# Reading a Nanobody Interface on a DUF190 Protein

The target is a DUF190 domain-containing protein from *Deinococcus*, and the binder is a nanobody; residues are numbered sequentially along each chain shown.

Target: MTWLDAVLLKVYLGATDHIHGESASDWLLQRAKAAGLRGATVTQGSLGFGPDGVLRRAALFHFAQNLPVIVELVDEAAAIDSFLSGVTPELPASTLITTQHVQTLQRTP

Starting nanobody: DVQLVESGGGLVQAGGSLGLSCAASGTISGNKVVGWYRQAPGKQREMVATSYRVLGEEYADSAKGRFTISRDNAKNTVYLQMNSLKPEDTAVYYCNYEEVDPRLRKTDYWGQGTQVTVSS

Backbone model:
Amino acid sequence: MTWLDAVLLKVYLGATDHIHGESASDWLLQRAKAAGLRGATVTQGSLGFGPDGVLRRAALFHFAQNLPVIVELVDEAAAIDSFLSGVTPELPASTLITTQHVQTLQRTP
Amino acid sequence: DVQLVESGGGLVQAGGSLGLSCAASGTISGNKVVGWYRQAPGKQREMVATSYRVLGEEYADSAKGRFTISRDNAKNTVYLQMNSLKPEDTAVYYCNYEEVDPRLRKTDYWGQGTQVTVSS
């Protein structure tokens, strides 16, 4: 078993954000899959705010809400760097994007 | 094809400084990963410094705090400033440009190298 260095990329979006007519989270996920990144997960938050300061929450009533969404991606630094450099021009300038170093466990011989 | 030419190598006393440069013959947009590697006699080539497109810079432990990578995309040139040089820094230094496509992974371009010799 070997621990391998990797990068965790998080992109914070609203659930109703769109890129080229698609939901922004779906757009990002489809591009990550097409690029062959090792993993991607979309997580939906129940309450939060981003750089625009707008509080977003799940509705208890019939009002529509733009819930916070996090797209999480894991791969080697070079792959994340290339992916991120390709998608950032399509994202709003205020989009919150974070990275952190992680290690992934390689369990096979 | 990209052709890379390193320069700035030479003989320097321990504790001294050298600046290396690497000129590319084609247009190198700011969206390529660039780096410096070195190979000492009898050793494998090792990474010294890497400048990513958006993730910033990475240094080998042996280079941290002493070496600085930078680039001037307008001049298609990458630099390595080496300070506080030690005899163990003696090696041939190579610049590297990577075209990284997530689908294709990597296409590497290497220069011919420039010799750095650090005397005691």

Nothing here has been made or tested in a laboratory: the structures are computed, and every statement about binding is a prediction.

## CDR1 and CDR2 around the target's D81

Q: The starting nanobody is the first parent. A variant carries V33I in CDR1, R53I in CDR2 and V100Q in CDR3. Does it rank better or worse?

A: It ranks better, so all three mutations carry forward into a new parent. V33 only grazes the target's D81, while I33 rests against A78 and D81. R53 hydrogen bonds to S82 and S85 through its side chain; I53 gives that up but keeps the backbone H-bond to D81 and still touches D81 and S85. Q100 loses V100's backbone H-bond to S82, yet contacts A78 as well as S82. Extra apolar contact may outweigh the lost H-bonds, but three mutations arrive together and none can claim the credit.

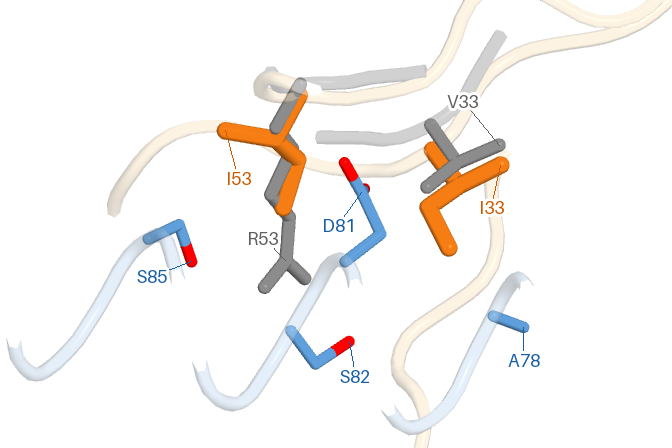
Close-up of V33I and R53I near target residues A78, D81, S82 and S85, with the old side chains gray, the new ones orange and the target's residues blue. Each close-up shows one of several predicted models, with close polar atoms joined by dashes; a bond that most other predictions lack is treated as absent in the text.

Q: Two neighbours in CDR2 change next: Y52R and I53F. What happens to the ranking?

A: The variant ranks far worse, and the parent stays. In the parent, Y52 touches the target's A77 and D81, and I53 combines a backbone H-bond to D81 with contacts to D81 and S85. The variant's own interface is not modelled reliably enough to read. R52 could in principle attract the acidic D81, so a charge clash is not the obvious problem; perhaps a charged side chain is simply a poor match for the apolar A77.

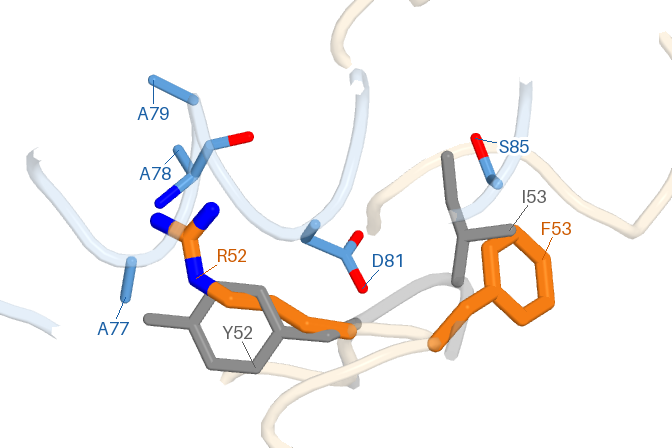
Close-up of Y52R and I53F, laid onto the parent's pose, near target residues A77, A78, A79, D81 and S85.

Q: V54S in CDR2 is paired with R103G in CDR3. Is predicted binding stronger or weaker?

A: Predicted binding is weaker, and the parent is kept. V54 makes a backbone H-bond to the target's D81 and lies against D81, L84 and S85, whereas R103 has only a marginal contact with A35. The variant's contacts cannot be read with confidence. Serine is smaller and more polar than valine, so it probably offers less to L84, though R103G may contribute too.

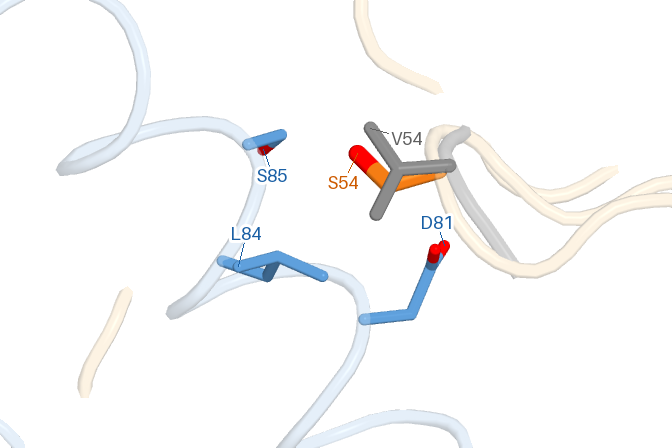
Close-up of V54S near target residues D81, L84 and S85.

Q: One variant touches all three loops: I33F in CDR1, Y52R in CDR2 and D101E in CDR3. Where does it land?

A: It scores far below the parent, which remains in place. I33 sits against the target's A78 and D81, Y52 against A77 and D81, and D101 has no lasting contact to lose. No dependable interface emerges for the variant. Phenylalanine is bulkier than isoleucine and may not fit the same space, but Y52R is present again, so the loss cannot be pinned on I33F.

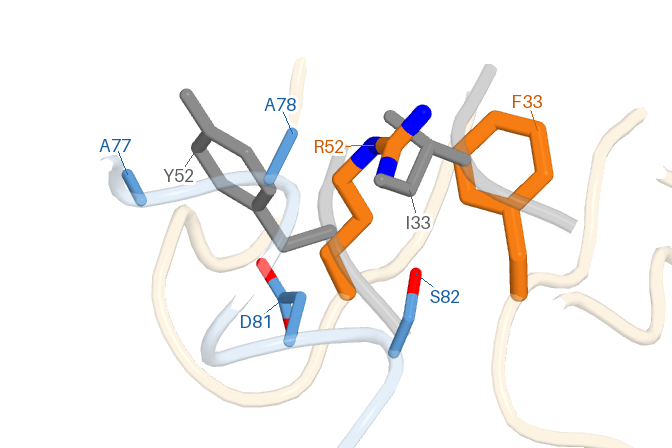
Close-up of I33F and Y52R near target residues A77, A78, D81 and S82.

Q: Now position 52 receives the opposite charge, in Y52E, alongside D101K in CDR3. Does that help?

A: No, the variant ranks far worse and the parent is unchanged. Y52's contacts are with the target's A77 and D81; D101 again has none of note. How the variant would sit is unclear, but E52 would bring a negative charge towards the negative D81, and repulsion is a likely part of the cost.

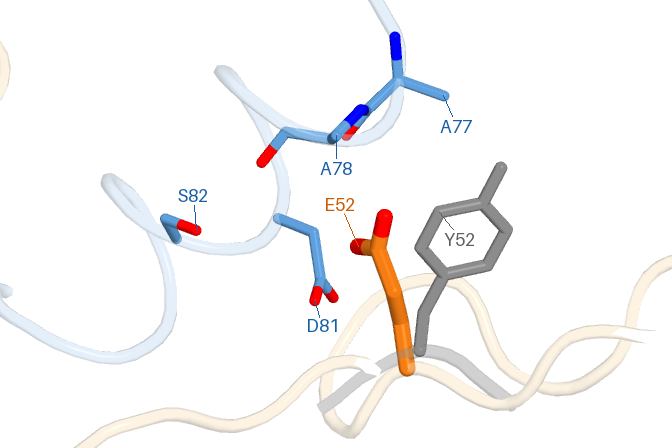
Close-up of Y52E, laid onto the parent's pose, near target residues A77, A78, D81 and S82.

## L55 and the CDR3 loop

Q: I53V and L55F in CDR2 join P102A in CDR3. Does the larger ring at position 55 pay off?

A: The variant ranks worse, so none of the three is kept. Yet F55 gains contacts: L55 touches the target's A77 and D81, while F55 reaches V7, A77, I80, D81 and T99 and keeps the backbone H-bond to D81. Elsewhere, V53 keeps its own backbone H-bond but loses contact with D81, as does V54, and A102 gives up a marginal touch on A35 and G36. L104 gains A35, and K106 forms a salt bridge with E76. These contacts do not explain the drop; more of them is not automatically better.

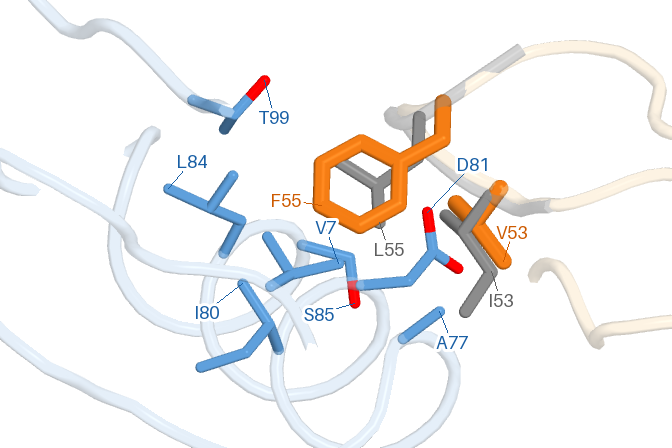
Close-up of I53V and L55F near target residues V7, A77, I80, D81, L84, S85 and T99.

Q: L55S is tried with E98D in CDR3. How does the variant compare?

A: Predicted binding is far weaker, and the parent holds. L55 rests on the target's A77 and D81 and has a backbone H-bond to D81; E98 merely brushes A78. The variant yields no trustworthy set of contacts. Small, polar serine probably cannot replace leucine's apolar contact with A77, although E98D came along with it.

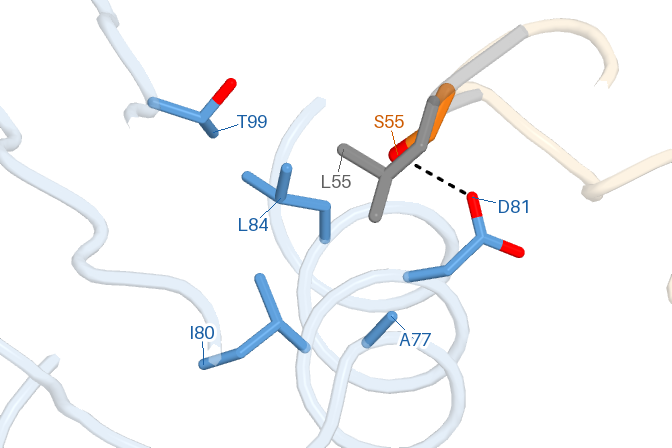
Close-up of L55S near target residues A77, I80, D81, L84 and T99.

Q: Two CDR3 side chains become apolar: E98M and Q100I. Better or worse?

A: Better: the variant becomes the new parent, carrying both mutations. The direct contacts hardly move. M98, like E98, only skims the target's A78, and I100 touches A78 and S82 just as Q100 does. The visible change is at L104, which now lies against A35, L37 and A79. Apolar side chains plausibly suit this alanine-rich surface better than charged or polar ones, but the two mutations are not separated.

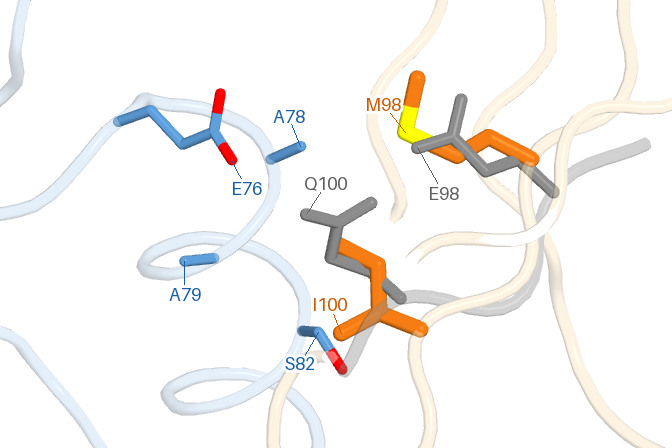
Close-up of E98M and Q100I near target residues E76, A78, A79 and S82.

Q: L55G in CDR2 is combined with L104P and K106R in CDR3. What is the verdict?

A: The variant scores below the parent and is dropped. G55 keeps the backbone H-bond to the target's D81 but loses the side-chain contacts with A77 and D81. P104 loses A35, L37 and A79, while R106 preserves K106's salt bridge with E76. There are gains: I100 reaches A79, and the binder's R105 forms a salt bridge with D75 and a side-chain H-bond to the backbone of G36. I53, however, loses contact with D81. Glycine has no side chain to cover A77, which may be part of the cost.

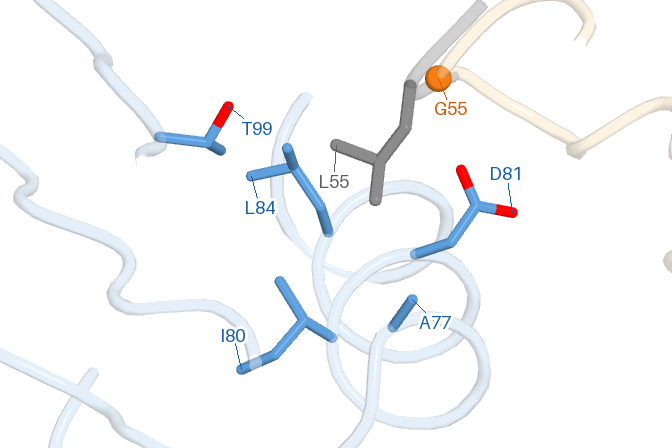
Close-up of L55G near target residues A77, I80, D81, L84 and T99.

## Y52 and its partners

Q: Y52K meets P102L in CDR3. Does lysine do any better at position 52?

A: This variant ranks far worse, leaving the parent in place. Y52 contacts the target's A77 and D81, and P102 lightly touches A34 and A35. No reliable interface is modelled afterwards. As with arginine, a positive charge near D81 brings no visible rescue; lysine may suit the apolar A77 poorly, but P102L could also be at fault.

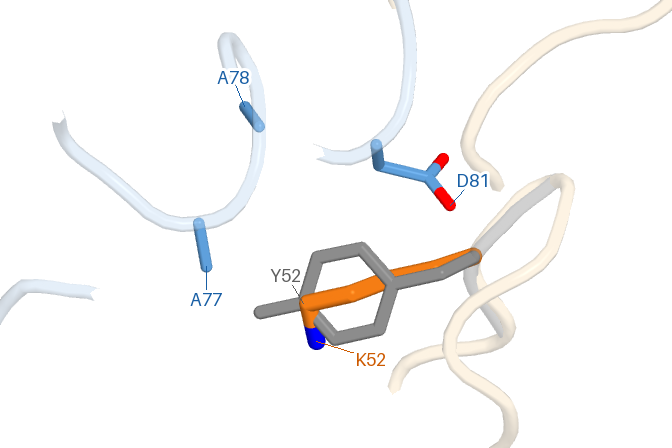
Close-up of Y52K near target residues A77, A78 and D81.

Q: Valine now replaces both neighbours, as Y52V and I53V. Is a smaller apolar pair acceptable?

A: Apparently not: predicted binding is far weaker, and the parent stays. Y52's contacts with the target's A77 and D81, and I53's with D81 and S85, can no longer be traced confidently. Valine is much smaller than tyrosine and probably covers less of the surface. The share owed to I53V remains unknown.

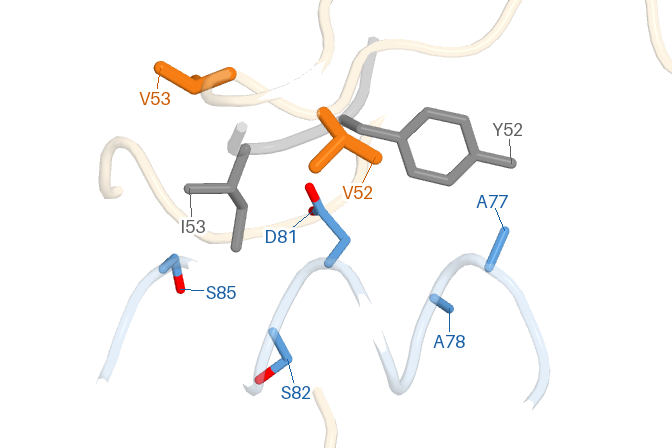
Close-up of Y52V and I53V, laid onto the parent's pose, near target residues A77, A78, D81, S82 and S85.

Q: Y52F is a gentler change, removing only a hydroxyl. It comes with L55V. Is the aromatic ring enough?

A: Not in this pairing, which ranks far worse and is not adopted. Both parent residues touch the target's A77 and D81, and L55 adds a backbone H-bond to D81. The variant's contacts are too uncertain to interpret. Tyrosine's polar hydroxyl may matter near D81, but the shorter valine at 55 is an equally open explanation.

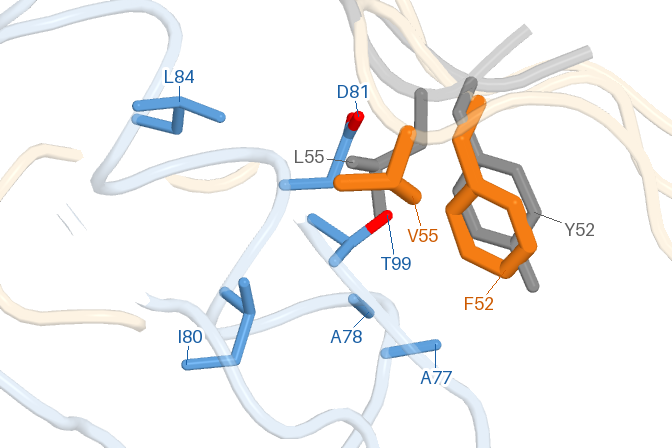
Close-up of Y52F and L55V near target residues A77, A78, I80, D81, L84 and T99.

Q: V54P and L55M in CDR2 are tried with L104D in CDR3. What follows?

A: A far lower ranking follows, and the parent survives. V54 and L55 each have a backbone H-bond to the target's D81; V54 also touches D81, L84 and S85, L55 touches A77 and D81, and L104 lies against A35, L37 and A79. None of this can be followed reliably in the variant. Proline constrains the backbone and might disturb the H-bonds, but the three mutations cannot be untangled.

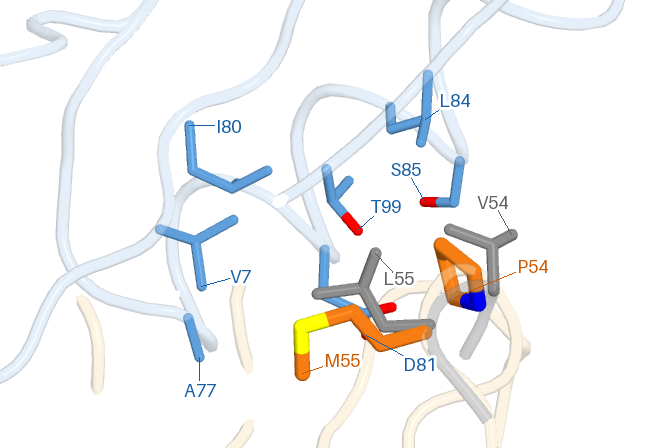
Close-up of V54P and L55M, laid onto the parent's pose, near target residues V7, A77, I80, D81, L84, S85 and T99.

Q: Y52M is paired with L104S in CDR3. Can a flexible apolar chain stand in for tyrosine?

A: The variant ranks far worse, so the parent is retained. M52 does touch the same target residues as Y52, A77 and D81. S104 loses A35, L37 and A79, and V54 no longer rests on D81. Methionine lacks tyrosine's aromatic ring and hydroxyl, which may count for more than the matching contacts suggest, but L104S clouds the comparison.

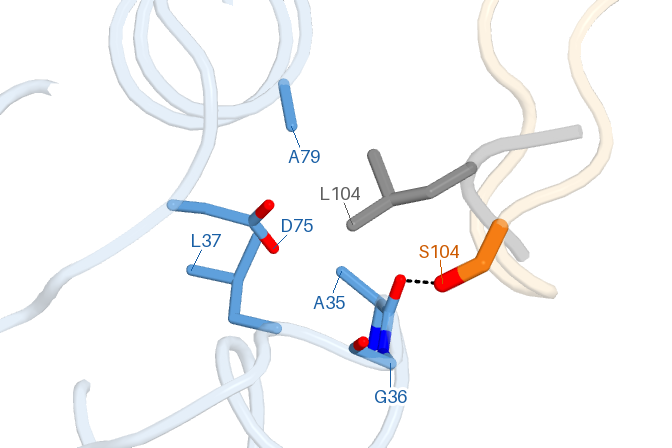
Close-up of L104S near target residues A35, G36, L37, D75 and A79.

Q: Y52M returns, this time with I100Y in CDR3. Does a different partner change the picture?

A: The variant still scores below the parent, and neither mutation is kept. M52 again matches Y52's contacts with the target's A77 and D81. Y100 touches E76, A78 and A79, but gives up I100's contact with S82, and L55 comes away from A77. The larger, more polar tyrosine may displace its surroundings, though Y52M could equally carry the loss.

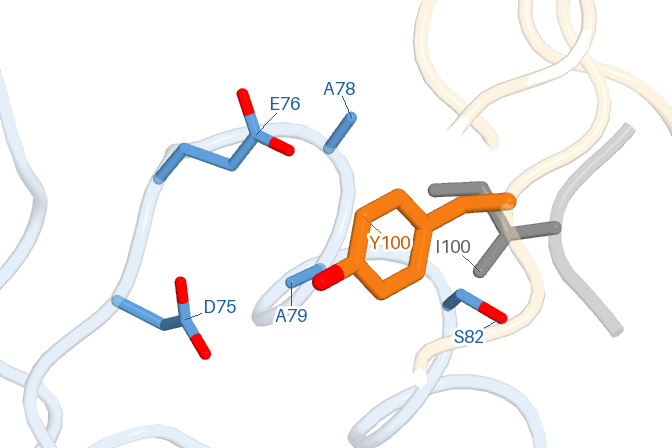
Close-up of I100Y near target residues D75, E76, A78, A79 and S82.

## Position 54, position 104 and the CDR2 face

Q: V54L lengthens a CDR2 side chain while L104G removes one from CDR3. What is the net effect?

A: Predicted binding is stronger, and both mutations enter a new parent. L54 keeps the backbone H-bond to the target's D81 and the contacts with L84 and S85, though not the side-chain contact with D81. G104 retains only a faint touch on A35. Meanwhile Y52 adds A78, and P102 gains a backbone-to-backbone H-bond with A35. Leucine's longer apolar chain plausibly suits L84, but the pair shares the result.

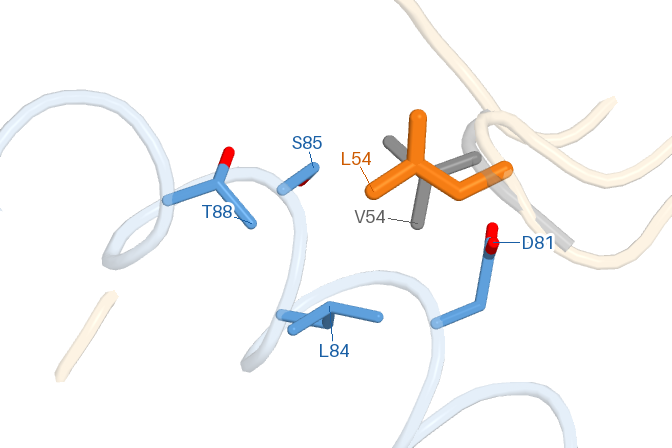
Close-up of V54L near target residues D81, L84, S85 and T88.

Q: Y52R and I53F, seen together earlier, are placed on this new parent. Does the changed background rescue them?

A: It does not: the variant ranks far worse, and the parent stands. Y52 now touches the target's A77, A78 and D81, while I53 keeps its backbone H-bond to D81 and its contacts with D81 and S85. The variant again lacks a reliable interface. Replacing tyrosine with a charged chain may sacrifice apolar contact with the two alanines, but I53F is never tested alone.

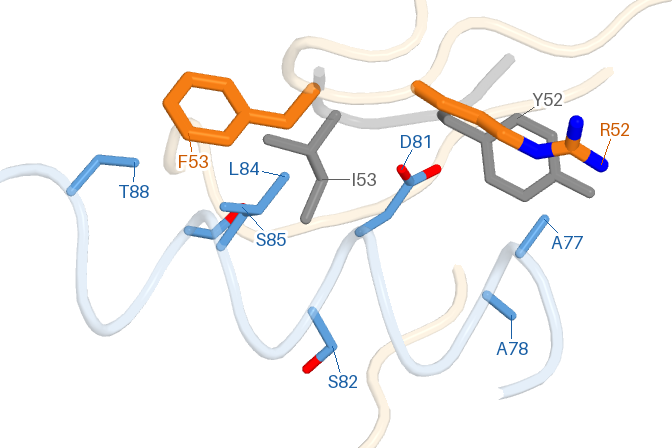
Close-up of Y52R and I53F near target residues A77, A78, D81, S82, L84, S85 and T88.

## The whole interface

The overall best is the variant that introduced V54L/L104G. Relative to the starting nanobody it carries V33I, R53I, V54L, E98M, V100I and L104G. It ranks far better than the start, and its predicted interface is held with moderate confidence.

Final nanobody: DVQLVESGGGLVQAGGSLGLSCAASGTISGNKIVGWYRQAPGKQREMVATSYILLGEEYADSAKGRFTISRDNAKNTVYLQMNSLKPEDTAVYYCNYMEIDPRGRKTDYWGQGTQVTVSS

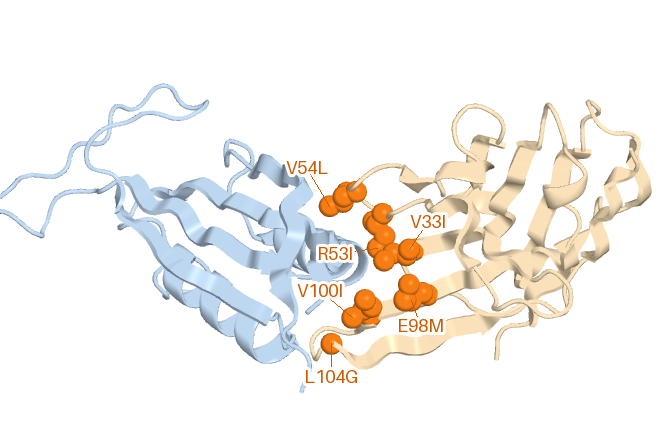
The whole final complex, with the target pale blue, the binder pale orange and the side chains that differ from the start shown as orange spheres.

## What this target wants from a binder

The predictions favor an apolar CDR2 face that also hydrogen bonds to the target's D81 through its backbone, at positions 53, 54 and 55.

Position 52 favors tyrosine. Arginine, lysine, glutamate, valine, phenylalanine and methionine all appear in losing variants, always with a partner mutation, so the warning is consistent but never isolated. Position 55 favors leucine: phenylalanine, serine, glycine, valine and methionine all lose in company. Position 53 does well with isoleucine, and position 54 with a leucine that meets L84; serine and proline at 54 belong to losing variants.

In CDR1, isoleucine at 33 suits A78 and D81, while phenylalanine appears only in a losing combination. In CDR3, isoleucine at 100 suits A78 and S82, and methionine at 98 accompanies it in a gain. K106 offers a salt bridge to E76. Position 104 is less clear: glycine is part of the best design, yet proline, aspartate and serine sit in losing ones.

What to avoid, then, is charge at position 52, small or polar replacements at 55, and the assumption that more contacts mean stronger predicted binding. Testing these mutations singly would show which of them truly matter.